The starting design was a 63-residue minibinder that laid two helices against its target, a Nudix hydrolase domain-containing protein from the Parcubacteria group. All structures and binding effects described here were predicted by computation, and none was measured in a laboratory.

Target sequence: MDDKKLFRVIITAIVVKDKKYLVLQRAGWEKRWPLRWTVPGGKISTEDYTQRPKDAGEWWYNVLESTLRREVKEEAGIKIKNIRYVTSLADAPEDNYPTIVISCLSDWSGGKIKFDHSMVDFKWVNLKEAKKIDLIEGIYDELVMAEQVRQGKTIGEIKISKSRPKKHNKRNKIS

Starting design: TREELEESLEAFEEYLARNQERLAKTPPGDPEAKKYRWLIPFLERKIAELRAEIAAVEAEERQ

Modelled complex:
Amino acid sequence: MDDKKLFRVIITAIVVKDKKYLVLQRAGWEKRWPLRWTVPGGKISTEDYTQRPKDAGEWWYNVLESTLRREVKEEAGIKIKNIRYVTSLADAPEDNYPTIVISCLSDWSGGKIKFDHSMVDFKWVNLKEAKKIDLIEGIYDELVMAEQVRQGKTIGEIKISKSRPKKHNKRNKIS
Amino acid sequence: TREELEESLEAFEEYLARNQERLAKTPPGDPEAKKYRWLIPFLERKIAELRAEIAAVEAEERQ
């Protein structure tokens, strides 16, 4: 095969409850983005769906949904429903496998926040509040796009937010 | 709101208790122990902050 570049596939779940979005803080021991804020999500793995019978021939259906429900449950302890597409984003590093991220919106459907894994804090935020949070690059734009999906916009109608970087704000790490 | 703050406090208190138990069951040389030792004081500080916020909300409600 000429094209050897295979994508790592990440899926994220923006969870909305009462018009506010769930954001989670990463632990201080994380190599990437310690103490920064994100939305629930993770890598798609075959273990998420191969435990059940195939749905048609060689295929399993609804594999993104399976991963999203697992990641949200593991990271935040809650249930979700009404999963729908928001956007996709990708990088193209010269010296590593590229990543594609499929960003989805979902509705909270039960449970109380229960941490595990490497998440150490949570907040339910609207867009104004989200501006004050140290979100990983791109997450705020995804929240703005998710808001448009909530308002009924579809793929061709969503406007990509063009956030302009502010000067870097140095903050002391909270120990 | 006060209800939201109390729900958060419950979540952090449960998480603290669970990780205190995990640390107690973790051999001293296990790399995982460092994660629990980092996390416990972090959670204690978050709990103290939440309790202060709840107290402030309660004081305002009495006025």

Helix 1 ran along the target loop and strand spanning K112 to F122. Binder S8, F12 and Y15 rested against that stretch, while E10, R18 and R22 made polar contacts with it. Helix 2 covered target W29, L35 and V120 using binder K35, W38, L39 and F42, and its K46 paired with target D121. Each variant was built on the working design, meaning the best design up to that point, which at first was the starting sequence.

K35P changed a helix 2 lysine that lay against target W29. The variant came out far behind in the prediction, and the binder could no longer be placed reliably on the target. Proline lacks both the long side chain that covered the tryptophan and the backbone NH used in helical hydrogen bonding, so it may have cost a contact and distorted the helix as well.

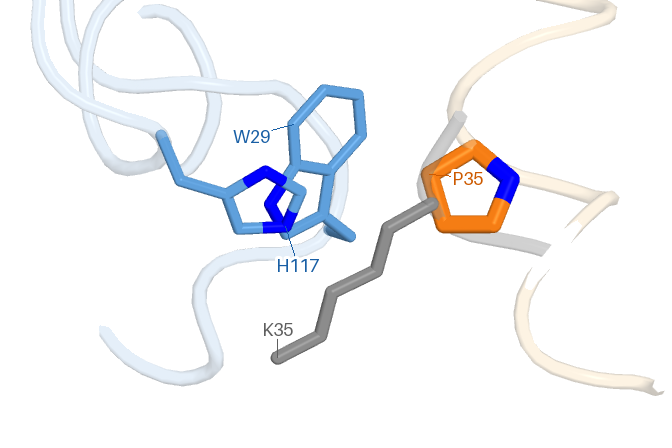
K35P is shown with target W29 and H117, with the old side chain in gray, the new one in orange and target residues in blue. Only one of the repeated predictions is pictured each time, with dashes for its possible hydrogen bonds; a bond that most other predictions lack is treated as absent in the text.

R45K exchanged one positive residue for another at a helix 2 position that had no lasting contact with the target. The change was predicted to be harmless, but it brought no gain and was not kept. Lysine found no regular partner either, which probably explains why the exchange mattered so little.

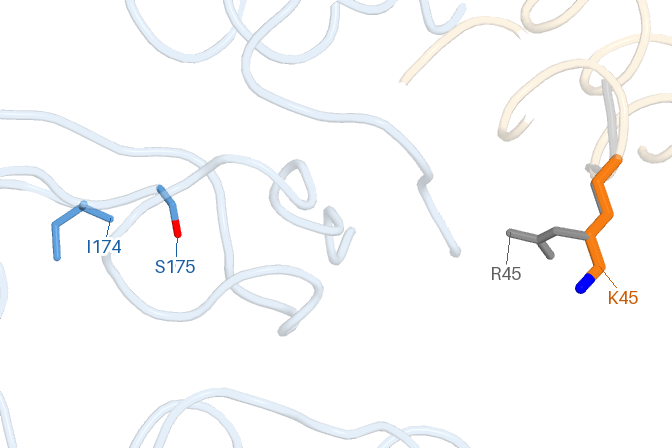
R45K is shown with target I174 and S175.

R22I replaced the helix 1 arginine that formed a salt bridge with target D116. Predicted affinity fell, and arginine stayed. Isoleucine made no persistent contact, binder Y15 lost its hydrogen bond to the backbone of target H117, and binder W38 came off target G28. A new salt bridge between binder E7 and target K17 apparently did not make up for the looser hold on the loop around target D116.

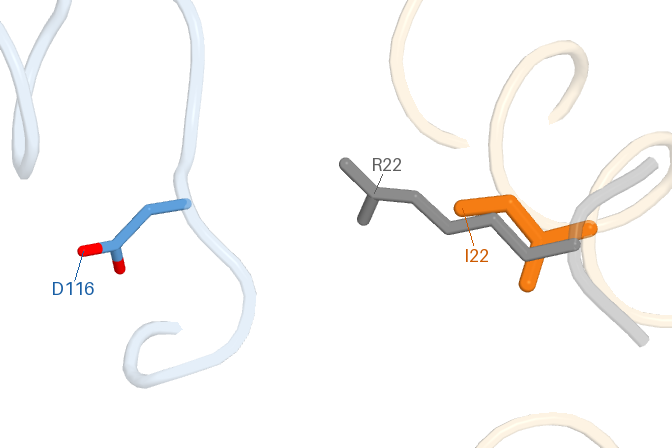
R22I is shown with target D116.

E7R reversed the charge of a helix 1 glutamate that only grazed target K112. This was predicted to be very harmful, and no dependable binding arrangement emerged. With target K17 and K112 both nearby, the likely cause was a positive side chain placed among positive neighbors. A residue can matter through its charge even when it makes little direct contact.

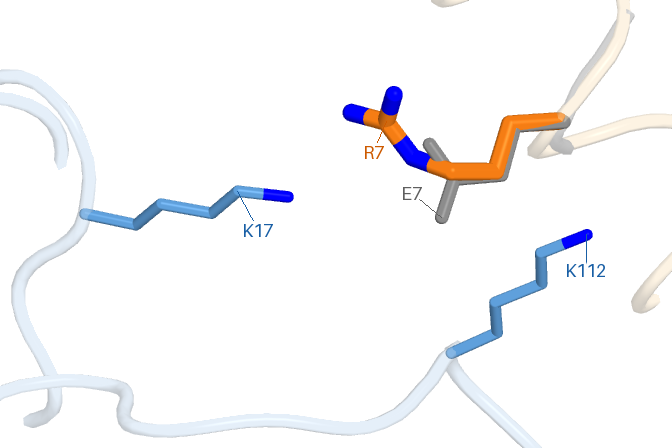
E7R, laid onto the earlier design's pose, is shown with target K17 and K112.

E14Y put an aromatic ring in place of a helix 1 glutamate that lightly brushed target K114. The variant was far inferior by the score, and its position on the target was uncertain. So slight an original contact does not readily explain so large a loss. Removing a negative charge near the lysine may have contributed, as may the bulk of tyrosine.

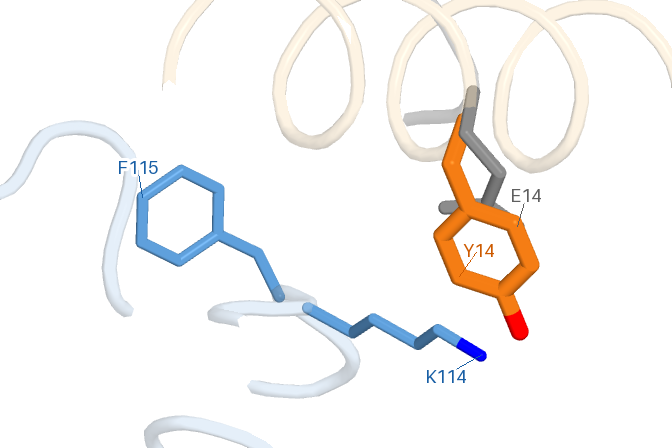
E14Y is shown with target K114 and F115.

R22K substituted lysine for the binder arginine paired with target D116. The change was predicted to diminish binding and was set aside. Lysine hydrogen-bonded to target H117 instead of pairing with the aspartate, and binder Y15 again lost its bond to the H117 backbone. Elsewhere, binder E4 gained a salt bridge with target K20 and binder R18 settled against target K114. Positive charge alone seemed insufficient at position 22, perhaps because reaching the aspartate took arginine's longer, forked side chain.

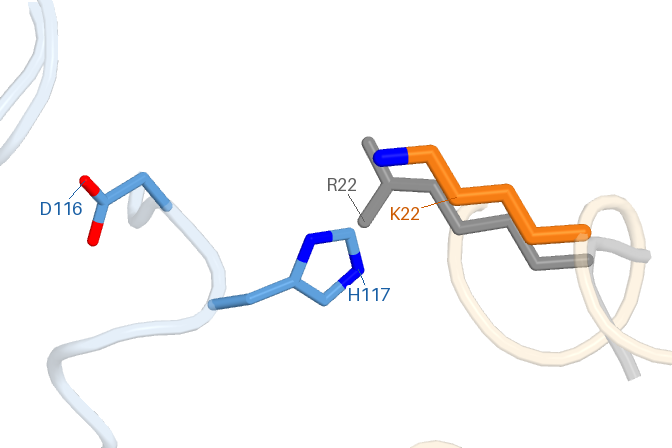
R22K is shown with target D116 and H117.

R22Y placed tyrosine at the same position, where arginine had bridged to target D116. It came out behind in the prediction. The ring found no stable partner, and the bond from binder Y15 to the target H117 backbone disappeared once more. Isoleucine, lysine and tyrosine all lost both this bond and the salt bridge, suggesting that R22 helped hold the target loop where Y15 could engage it.

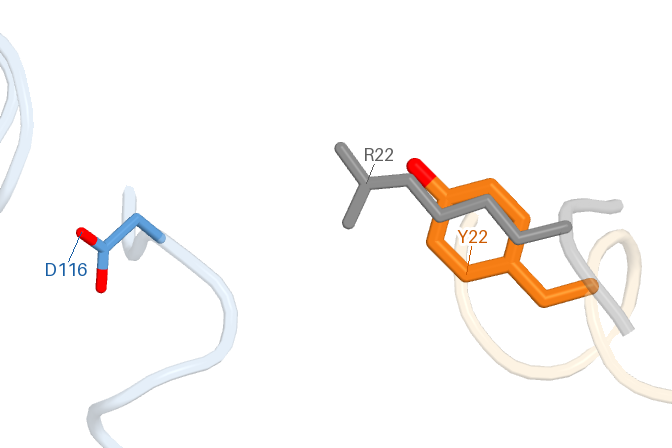
R22Y is shown with target D116.

A11W enlarged a helix 1 alanine that was just within reach of target I113, F115 and F122. Predicted affinity fell, and the modelled complex was too uncertain to assign new contacts. Those target residues form a hydrophobic patch, but the rigid double ring of tryptophan was probably too large for the space above it.

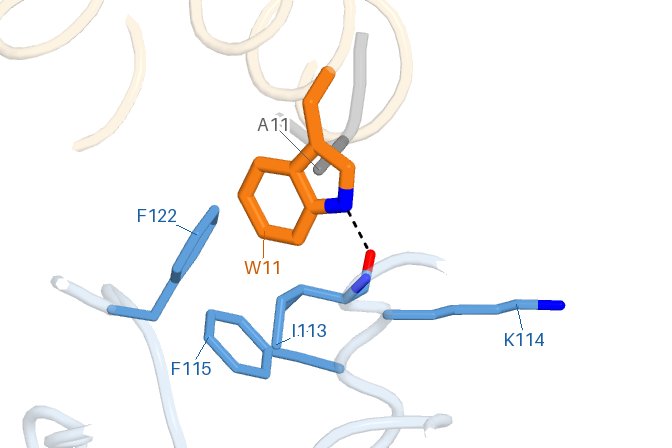
A11W is shown with target I113, K114, F115 and F122.

A11M gave that same alanine position, at the edge of contact with target I113, F115 and F122, a methionine. Predicted affinity was essentially unchanged, so the working design kept alanine. Methionine made fuller contact with all three target residues. Its flexible chain could presumably adapt where tryptophan could not, although the extra packing brought no evident benefit.

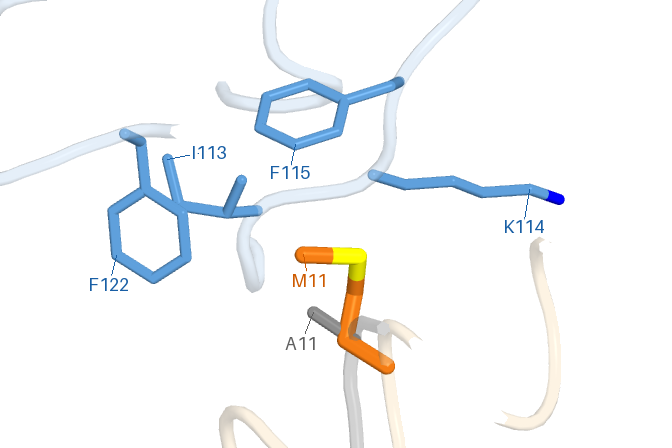
A11M is shown with target I113, K114, F115 and F122.

R45G removed the side chain of the helix 2 arginine that had no regular target partner. The variant came out level in the prediction and was not adopted. Glycine likewise made no sustained contact. It tends to destabilize helices, but any such cost did not show in this comparison.

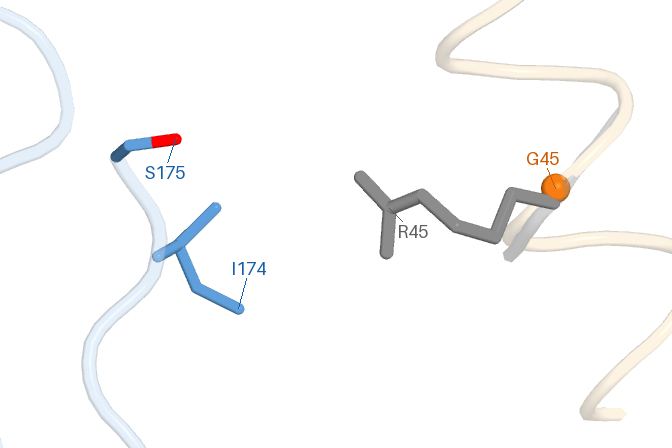
R45G is shown with target I174 and S175.

R45T introduced a small, branched, polar residue in place of the same unengaged arginine. It was predicted to be neither helpful nor harmful, and the working design stayed as it was. Threonine also formed no lasting contact. Similar results for lysine, glycine and threonine suggested that position 45 contributed little to the interface.

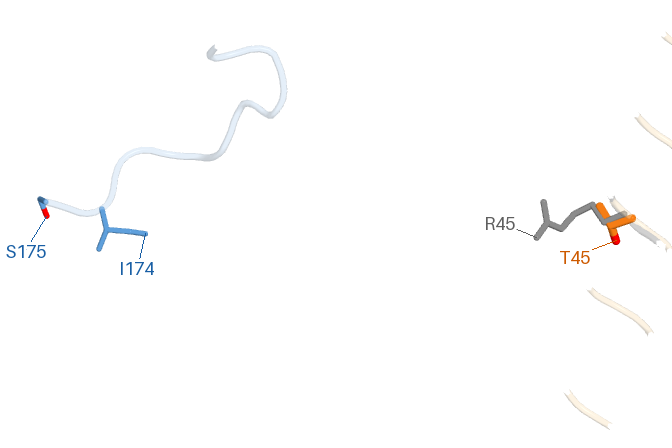
R45T is shown with target I174 and S175.

R18H changed a helix 1 arginine that hydrogen-bonded to the backbone of target F115 while sitting close to the positive charge of target K114. Predicted affinity fell sharply, and the binder had no well-defined placement. Histidine should have eased the repulsion, but it was probably too short to keep the backbone bond, which may have been worth much more.

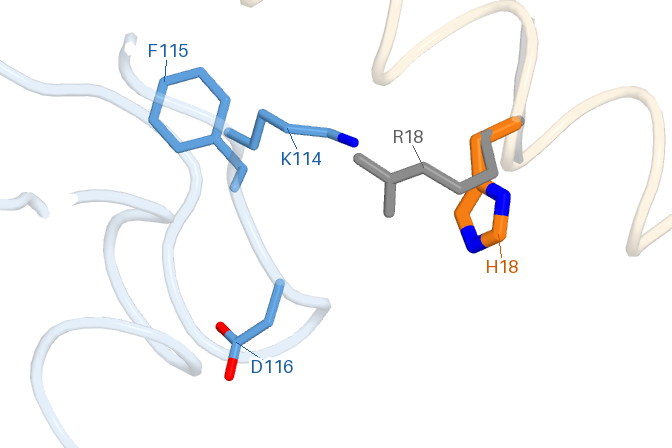
R18H is shown with target K114, F115 and D116.

Y15I replaced the helix 1 tyrosine that lay against target F115 and D116 and hydrogen-bonded to the backbone of target H117 and M119. The change was predicted to diminish binding greatly, leaving no trustworthy model of the complex. Isoleucine is hydrophobic but has neither tyrosine's reach nor its hydroxyl, so it likely gave up packing and hydrogen bonding together.

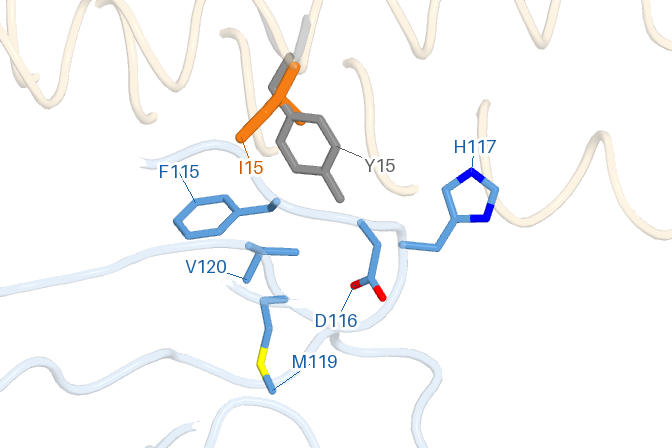
Y15I is shown with target F115, D116, H117, M119 and V120.

K35F put phenylalanine in place of the binder lysine resting on target W29. By the score it was far inferior, and no convincing docked arrangement was found. An aromatic ring can stack on tryptophan, so the original contact does not explain the loss. Since phenylalanine fits helices far better than proline does, the two results together hinted that lysine's flexibility or charge mattered here.

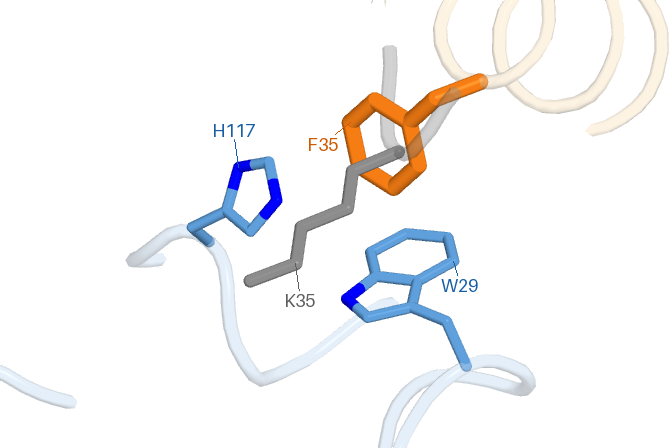
K35F is shown with target W29 and H117.

F12L exchanged the helix 1 phenylalanine touching target F115 and D121 for leucine. Predicted affinity rose sharply, and this variant became the working design. Leucine kept both contacts. Nearer the start of the helix, binder E4 gained a salt bridge with target K20, while binder E7 paired with target K17 and leaned on target F122. The smaller side chain may have let helix 1 seat more closely, so that the benefit appeared a turn or two away from the change.

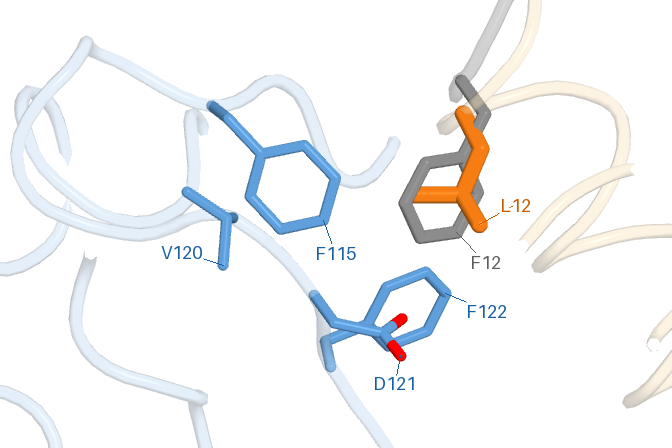
F12L is shown with target F115, V120, D121 and F122.

L39N, made on the design carrying F12L, replaced a helix 2 leucine that sat against target W29 and V120. It was predicted to be helpful and was carried forward. Asparagine traded that packing for a hydrogen bond to target W29. Binder W38 reached target A27, binder Y15 reached target V120, and the salt bridge from binder R22 to target D116 was re-established, although binder L12 lost contact with target D121. Tryptophan has a polar NH as well as a hydrophobic face, and a compact hydrogen-bonding partner may have suited it while letting neighboring residues settle.

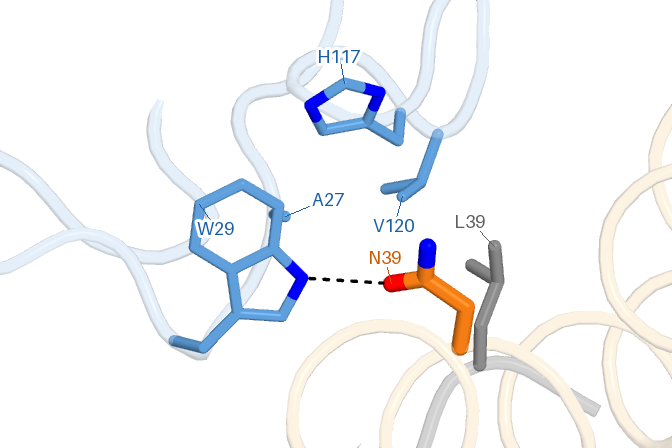
L39N is shown with target A27, W29, H117 and V120.

S8Q lengthened the helix 1 serine that rested on target F122. The variant came out ahead in the prediction, and the change joined F12L/L39N in the working design. Glutamine stayed against F122 and added hydrogen bonds to its backbone and to target D121. Binder L12 regained its contact with D121, and binder R22 bonded to the backbone of target D116. The longer amide side chain probably reached polar groups on the target strand that serine could not.

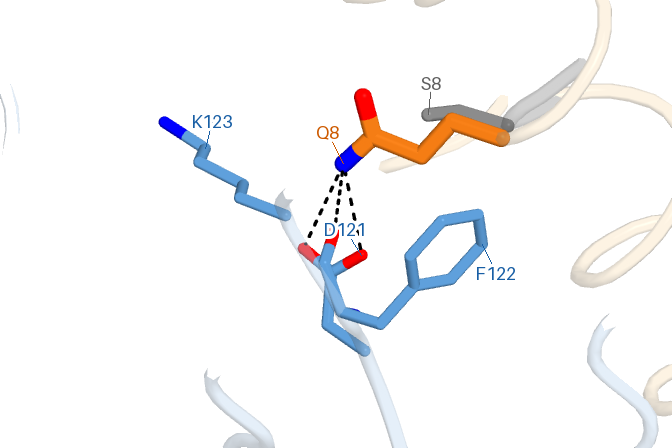
S8Q is shown with target D121, F122 and K123.

Y15L changed the binder tyrosine that now touched target F115, D116 and V120 and hydrogen-bonded to the backbone of target H117. It was predicted to be harmful and was not kept. Leucine retained only the F115 contact. Binder R18 lost a salt bridge with target D116, binder R22 lost its bond to that residue's backbone, and binder L12 left target D121. New contacts from binder A11, E14 and K35 to target F115, K114 and H117, respectively, did not compensate. Tyrosine thus appeared to support the surrounding polar network as well as its own contacts.

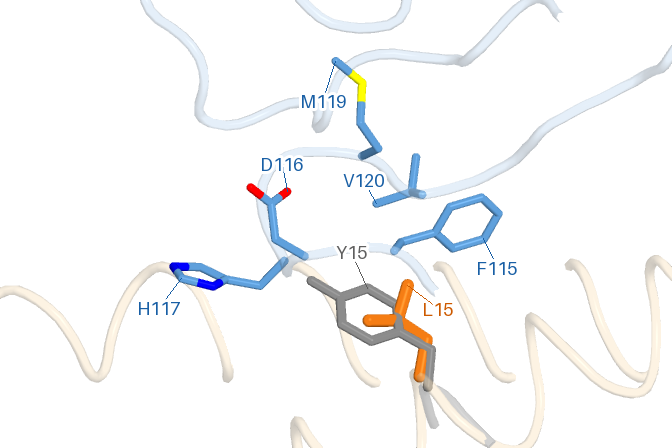
Y15L is shown with target F115, D116, H117, M119 and V120.

Y15T put a short hydroxyl-bearing residue in place of the same tyrosine, which spanned target F115, D116, H117 and V120. Predicted affinity fell, and tyrosine remained. Threonine touched only F115, the same links from binder R18 and R22 to target D116 were lost, and binder E14 shifted from target K114 to a salt bridge with target K112. Binder Y36 and N39 picked up contacts with target H117. Taken with isoleucine and leucine, the result suggested that neither hydrophobicity nor a hydroxyl was enough without the reach of the ring.

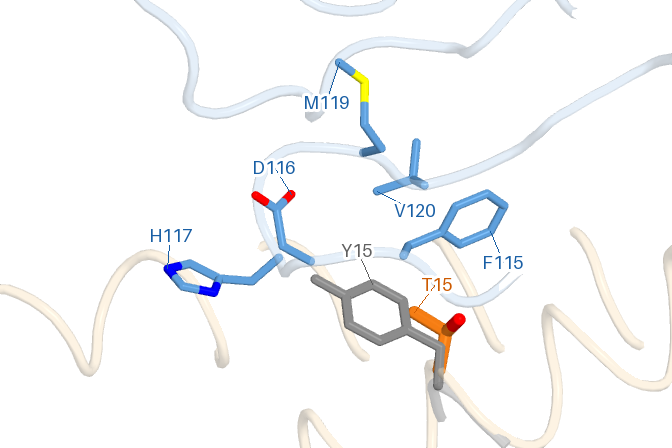
Y15T is shown with target F115, D116, H117, M119 and V120.

The best design overall was S8Q/F12L/L39N. It came out far ahead of the starting design in the prediction, and its interface was modelled with confidence.

Final design: TREELEEQLEALEEYLARNQERLAKTPPGDPEAKKYRWNIPFLERKIAELRAEIAAVEAEERQ

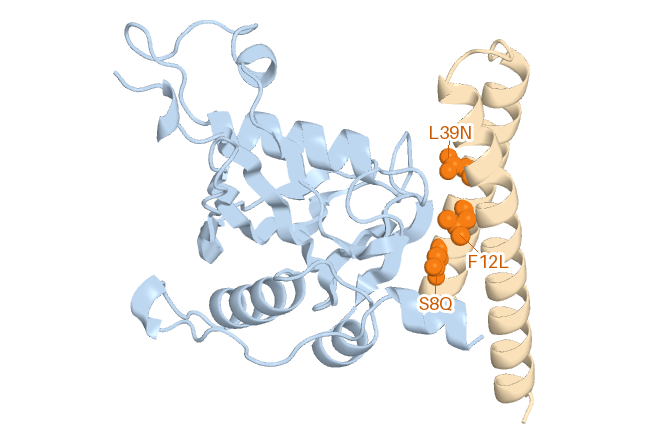
The final complex is shown with the target in pale blue, the binder in pale orange and the side chains of S8Q/F12L/L39N as orange spheres.

Against this target, the predictions favored a binder that gripped the loop from target F115 to H117 with tyrosine at position 15 and arginines at 18 and 22, combining packing, backbone hydrogen bonds and salt bridges to target D116. Along the adjoining strand, they preferred glutamine at 8 to bond with target D121 and F122, leucine over phenylalanine at 12, and a small or flexible residue at 11. Binder glutamates at 4, 7, 10 and 14 faced target lysines, although only 7 and 14 were tested. Around target W29, the favored binder residues were lysine at 35 and asparagine at 39. Binder W38, F42 and K46 completed the modelled interface but were never varied, while position 45 tolerated every replacement tried. The predictions argued against a positive charge at 7, tryptophan at 11, tyrosine at 14, proline or phenylalanine at 35, shorter side chains at 15 or 18, and giving up arginine at 22, even for lysine.